# Designing a minibinder for a Clostridium IrrE N-terminal-like domain-containing protein

Target sequence: MTRYEKLLIEAEKEGIEILEINLGTNKKCGKCIDNTIIINNNLSNVEKHEILAEELGHYKTSIGNIIDQSKIKNRKQEFKARRKGYKFILEPLDLIYAFKFGCNNINEMADFFEITLRELLNIIEDFRKQYGIGKKFGKYYIRFEPNLGFSEIFDNEYIY

Starting binder: MRDFELVSEREIDGVRIRIYRNPDGLVLIVVDDGRRILAVVYPFAEESLERLREDALDFYRFVLEEERR

All structures and outcomes here come from computer prediction, and none has been tested experimentally.

## The binder's fourth strand and its flanks

How does the binder mutant Ala39→Arg + Tyr42→Phe + Glu66→Asp compare with the starting design, our first baseline?

It scores below it. On the fourth strand, Arg39 keeps the backbone pairing with target Glu152 and reaches target Phe154, while Phe42 loses touch with target Asn147. In the helix, Asp66 adds a hydrogen bond to target Tyr141. The lost contact may matter, but no mutation is tested alone.

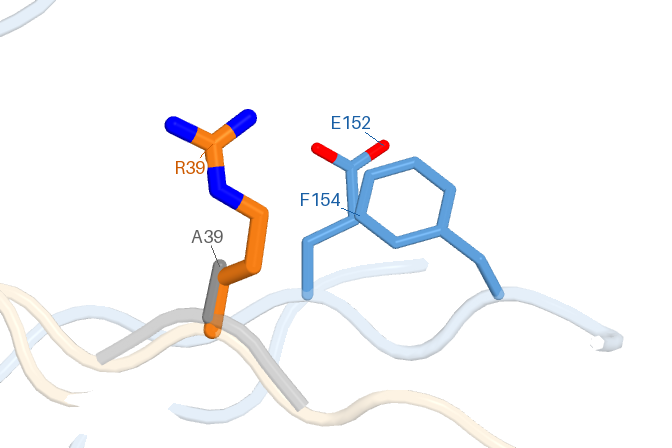
Ala39→Arg beside target Glu152 and Phe154, with the old side chain gray, the new one orange and target residues blue. Throughout, dashed lines are the polar contacts of just the one model drawn; only those that persist from model to model count as bonds in the text.

What happens with Asp32→Ser + Pro43→Ile + Glu66→Leu?

Predicted binding falls sharply, and the mutant cannot be placed reliably. In the baseline, Asp32 hydrogen-bonds to target Asn156, Glu66 rests on target Tyr141, and Pro43, just past the fourth strand, lies against target Leu148 and Phe150. Losing proline's rigid ring could loosen that loop.

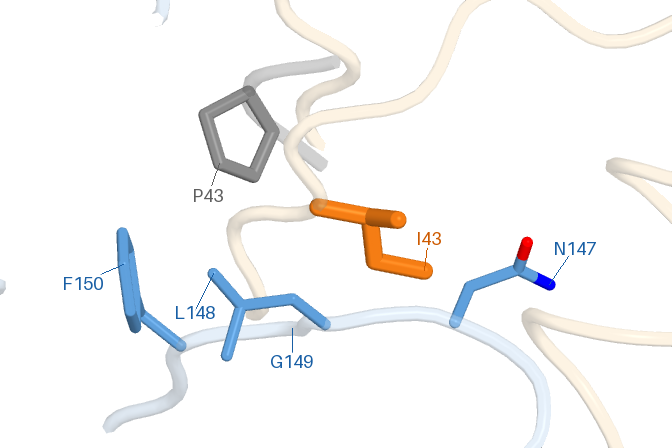
Pro43→Ile laid onto the earlier design's pose, near target Leu148 and Phe150.

Does Asn22→His + Ile37→Val + Asp55→Ile change anything?

The mutant scores level with the baseline, which stays. His22, on the second strand, gains a hydrogen bond to target Asn104. The smaller Val37 keeps its backbone pairing with target Phe154 but no longer packs on Asn156 or Ile159. Uncharged Ile55 gives up the helix's salt bridge to target Arg143. Gains and losses may cancel.

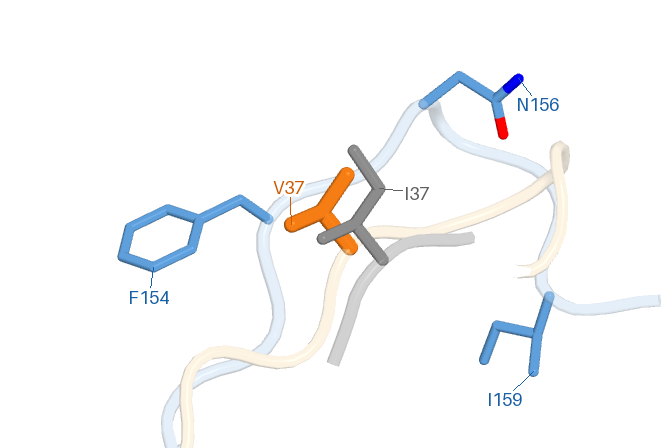
Ile37→Val with target Phe154, Asn156 and Ile159.

## The helix against the target's strands

Where does Gly34→Thr + Pro43→Leu + Phe59→Ala land?

It lands far below the baseline, with no trustworthy binding arrangement. Phe59 normally spreads across target Tyr141, Ile142, Arg143, Gly149 and Ser151, a surface alanine is too small to cover. The mutations also alter two loops, including Gly34, whose backbone bonds to target Asn156, so the cause is uncertain.

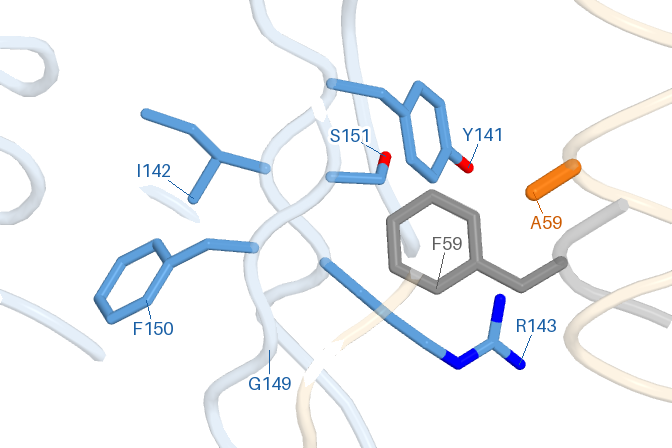
Phe59→Ala with target Tyr141, Arg143 and Ser151.

What is the effect of Glu47→Gly + Asp55→Ser?

The pair is predicted to diminish binding. Loop residue Glu47 only grazed target Asn147, and glycine makes no lasting contact. Ser55 hydrogen-bonds to target Arg143 but loses the salt bridge and the packing on Pro146. Since the Ile55 mutant held level without that bridge, lost packing or glycine's flexibility seems a likelier cause.

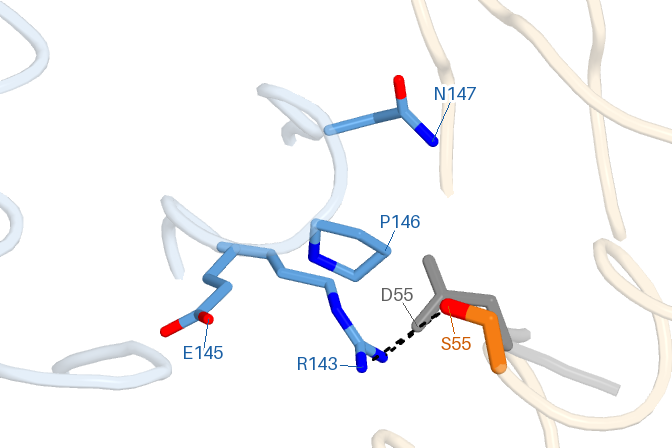
Asp55→Ser near target Arg143 and Pro146.

How does Asp32→Asn + Ala39→Phe + Phe59→Val fare?

A weaker binder is expected. Asn32 preserves the hydrogen bond to target Asn156, and Phe39 adds packing on target Phe154. Val59, however, reaches only target Tyr141 and Arg143, suggesting that a small hydrophobic side chain cannot replace the ring's broad coverage.

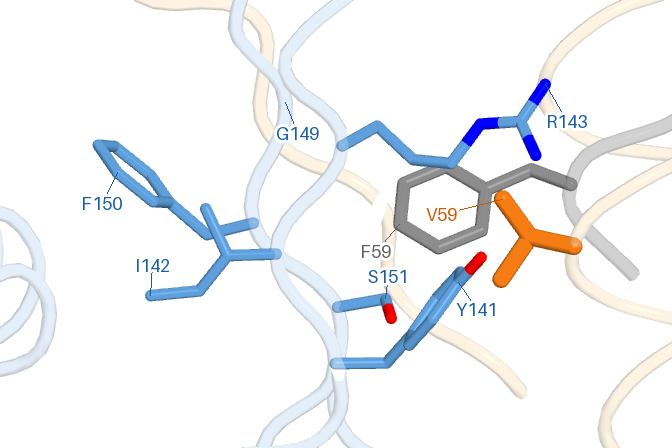
Phe59→Val with target Tyr141, Arg143, Gly149 and Ser151.

What follows from Asp24→Glu + Arg36→Lys + Phe62→Trp?

This mutant is predicted to boost binding and becomes the baseline. In the helix, Trp62 extends phenylalanine's contact with target Gly134 to Lys135, Tyr141 and Arg143. Lys36, on the fourth strand, adds a salt bridge to target Asp155. Loop residue Glu24 still touches target Asn104 but loses its hydrogen bond. The larger ring and the charge pair are both plausible contributors.

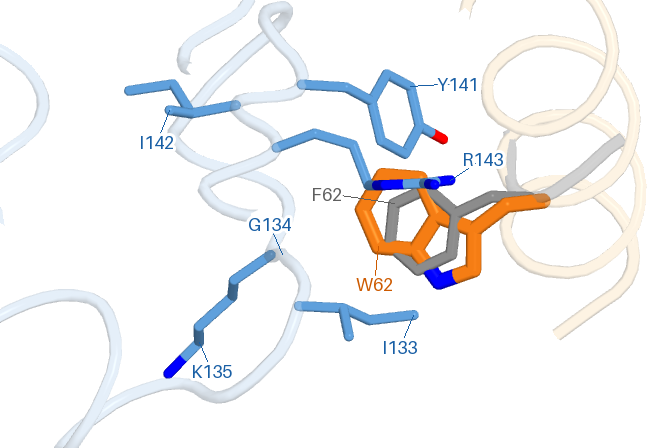
Phe62→Trp with target Gly134, Lys135, Tyr141 and Arg143.

## The loops and the end of the fourth strand

What does Val15→Thr + Glu24→Asp do?

It leaves predicted binding essentially unchanged, so Val15 and Glu24 stay. Position 15, on the second strand, makes no steady target contact either way. Asp24 restores the hydrogen bond to target Asn104 without evident benefit, suggesting that the previous gain came from Lys36, Trp62 or both.

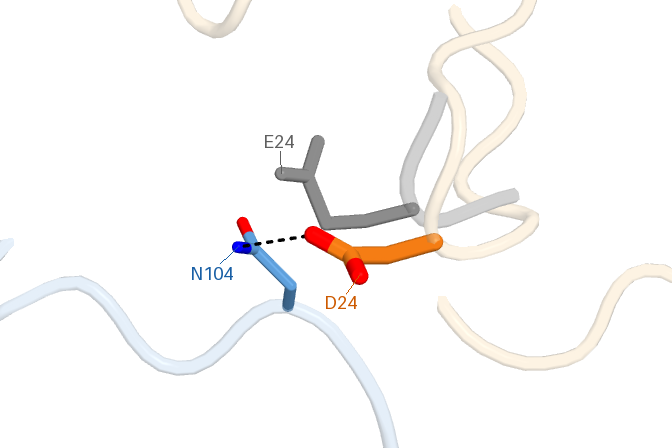
Glu24→Asp beside target Asn104.

How does the interface respond to Arg35→Ser + Val41→Trp + Pro43→Val?

The mutant scores far below the baseline, and its placement is too uncertain to read. Loop residue Arg35 had paired with target Asn156 through its backbone, which serine could also do. More plausibly, tryptophan crowds the spot Val41 occupied beside target Phe99, or losing Pro43 distorts the loop.

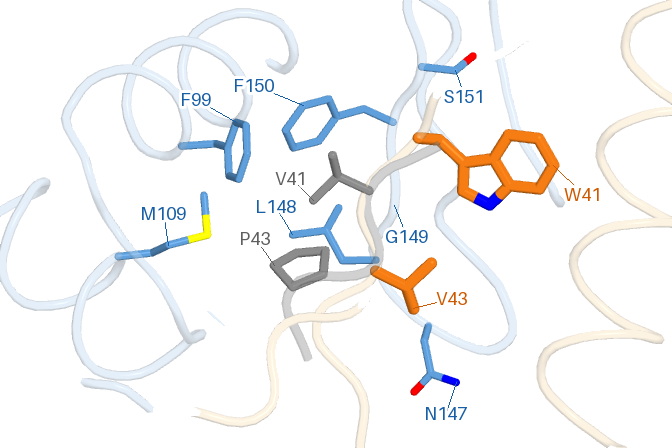
Val41→Trp + Pro43→Val near target Phe99, Met109 and Phe150.

Does Val41→Ala + Asp55→Glu + Asp58→Glu shift the prediction?

It scores about the same and is not kept. Ala41 still touches target Phe99 and pairs with Phe150's backbone. In the helix, Glu55 trades the salt bridge to target Arg143 for more contact with Asn147, while Glu58 loses a backbone hydrogen bond to that arginine. These polar links appear negotiable.

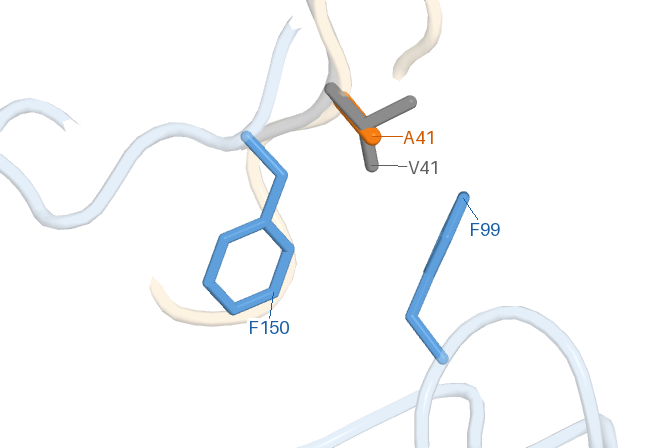
Val41→Ala with target Phe99 and Phe150.

What comes of Val41→Tyr + Phe44→Asn?

The mutant is expected to be a stronger binder and takes over as baseline. Tyr41 keeps valine's contacts, now presenting an aromatic ring to target Phe99. Loop residue Asn44 touches only target Ile106, giving up Asn105, Met109 and Leu148, while Pro43 gains contact with target Asn105. Ring packing or a resettled loop might help, but the contacts do not clearly explain the gain.

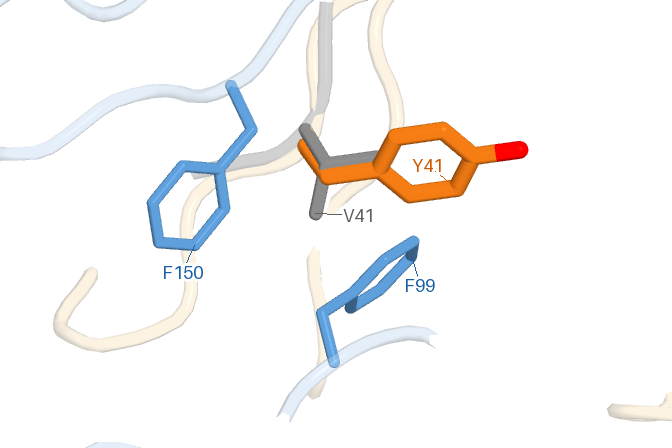
Val41→Tyr with target Phe99 and Phe150.

How does Pro43→His + Asn44→Met + Phe59→Tyr compare?

It is predicted to diminish binding greatly. His43 reaches target Phe99 and Cys103 but loses proline's packing on Leu148 and backbone bond with Ile106. Met44 also leaves target Ile106. Tyr59 gains hydrogen bonds to target Ser151 and nearby backbone, yet these may not repay the cost of burying a hydroxyl.

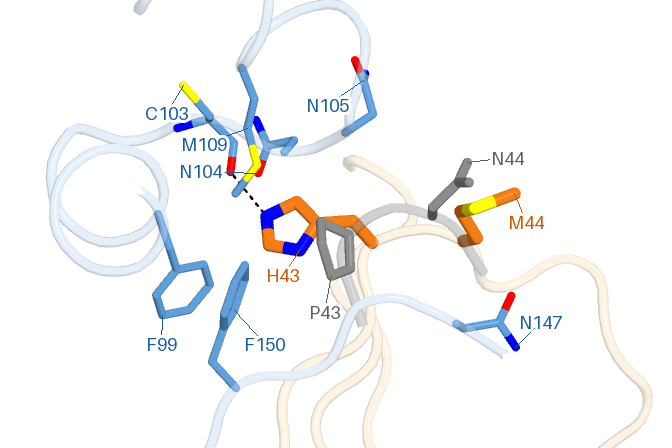
Pro43→His + Asn44→Met near target Phe99, Cys103, Met109 and Asn147.

What about Arg2→Pro + Glu24→Phe + Pro43→Met?

This mutant scores below the baseline. Near the binder's N-terminus, Pro2 loses arginine's contacts with target Phe99 and Gly102. Phe24 stays against target Asn104. Met43 touches a wider patch than proline, but its backbone bonds with target Leu148 instead of Ile106. Loop shape may matter more here than reach.

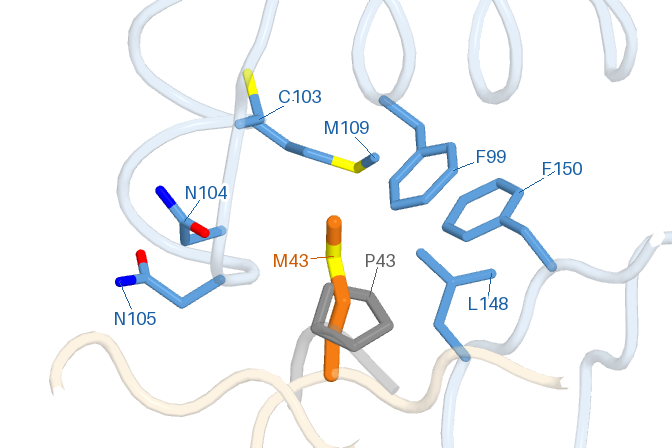
Pro43→Met with target Asn105, Met109, Leu148 and Phe150.

What is the result of Leu26→Ala + Tyr42→Phe?

A much weaker binder is expected. On the third strand, Ala26 scarcely reaches target Asn104, where leucine had packed. Phe42 keeps tyrosine's contacts with target Asn147 and Gly149. Shortening leucine may leave a gap, although both mutants lacking the Tyr42 hydroxyl score lower, so it may contribute too.

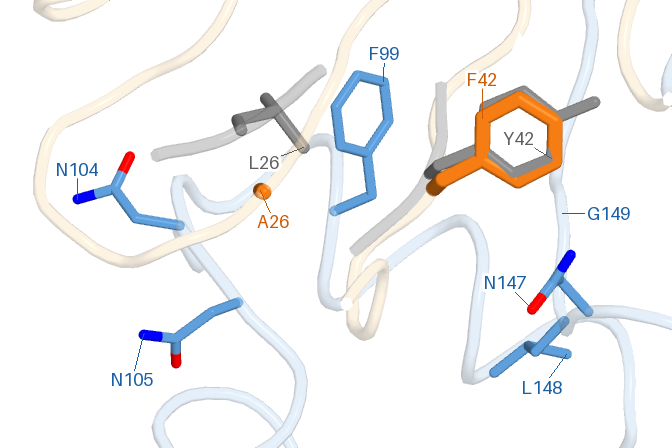
Tyr42→Phe + Leu26→Ala with target Asn104, Asn147 and Gly149.

## The helix face and the paired strand

How does Arg2→Gln + Phe59→Tyr + Val63→Trp perform?

Predicted binding drops steeply. Gln2 loses the contacts with target Phe99 and Gly102. Tyr59 again hydrogen-bonds to target Ser151 and nearby backbone. Trp63 touches the same target residues as valine, Tyr141 and Ile153, while Glu66 loses contact with that tyrosine. Two enlarged side chains may crowd this face.

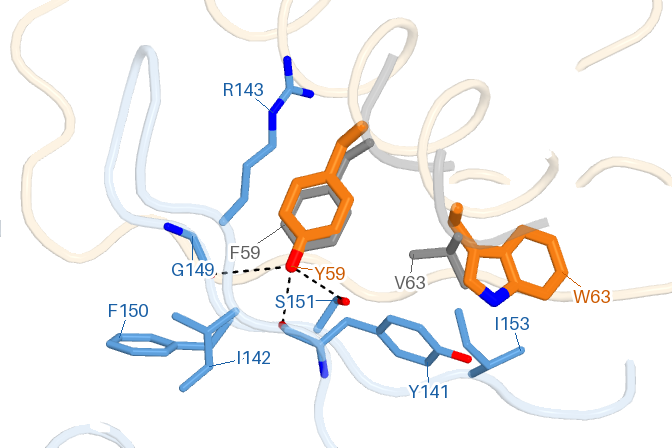
Phe59→Tyr + Val63→Trp with target Tyr141, Ser151 and Ile153.

Where does Leu52→Phe + Glu67→Asp leave the helix?

The mutant ends up below the baseline. Phe52 loses leucine's packing on target Asn147, while Asp67 keeps both the salt bridge to target Lys136 and the hydrogen bond to Tyr141. That points tentatively to position 52.

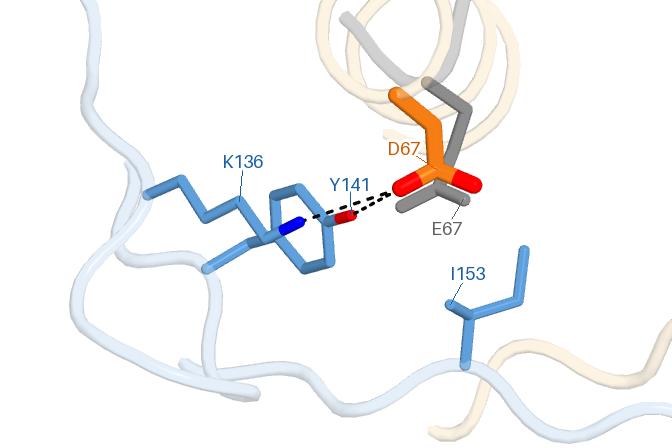
Glu67→Asp with target Lys136 and Tyr141.

What does Ala39→Glu + Val40→Gln + Tyr41→Phe do to the fourth strand?

The mutant scores above the baseline and replaces it. Glu39 keeps the backbone pairing with target Glu152 and adds packing on Phe154, though Arg39 and Phe39 did likewise in lower-scoring mutants. Gln40, like valine, only brushes the target. Phe41 retains tyrosine's contacts. Tyr42 now hydrogen-bonds to and packs on target Arg143, as Asp55 loses its salt bridge there. This rearrangement may help, but no single mutation can be credited.

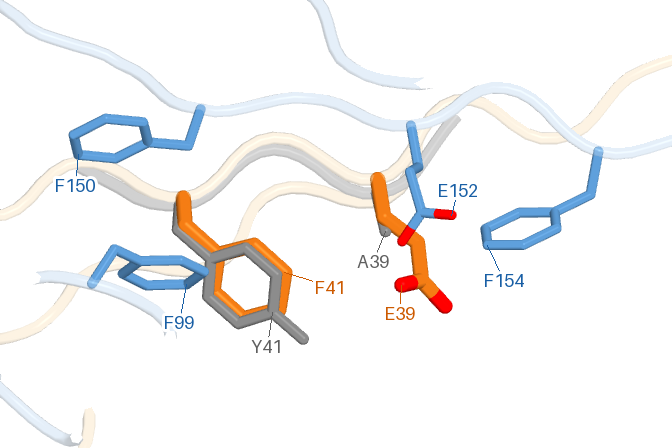
Ala39→Glu + Tyr41→Phe with target Phe99, Phe150, Glu152 and Phe154.

## What this target favors

That last mutant is the best design, scoring far above the start with a confidently predicted interface. It carries Asp24→Glu + Arg36→Lys + Ala39→Glu + Val40→Gln + Val41→Phe + Phe44→Asn + Phe62→Trp.

Final binder: MRDFELVSEREIDGVRIRIYRNPEGLVLIVVDDGRKILEQFYPNAEESLERLREDALDFYRWVLEEERR

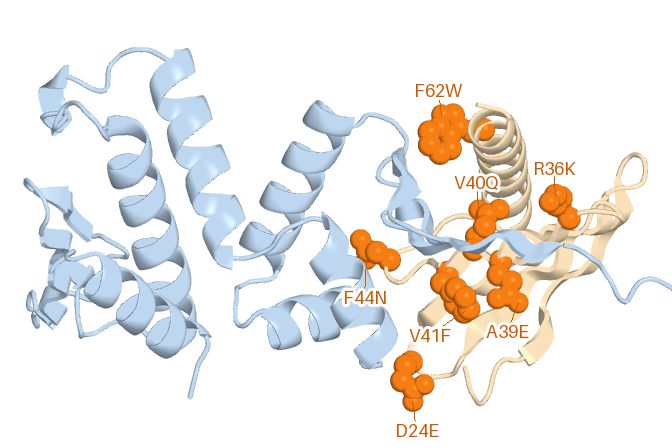
The final complex, with the target pale blue, the binder pale orange and side chains that differ from the start as orange spheres.

The predictions favor a binder that extends the target's sheet, pairing the backbones of binder residues 35, 37, 39 and 41 with target Asn156, Phe154, Glu152 and Phe150. Along that strand, they favor Lys36 opposite target Asp155, phenylalanine or tyrosine at 41 against target Phe99, and Tyr42 near target Arg143. Pro43 should close the strand, with Leu26 packing beside target Asn104.

On the helix, they favor Phe59 and Trp62 covering the surface around target Tyr141, a compact Val63, and an acidic residue at 67 facing target Lys136. Position 24 accepts either acid, and a salt bridge from position 55 appears dispensable.

Although these lessons come from combined mutations, the predictions argue against replacing Pro43, shrinking Leu26, removing Tyr42's hydroxyl, and making Phe59 smaller or more polar.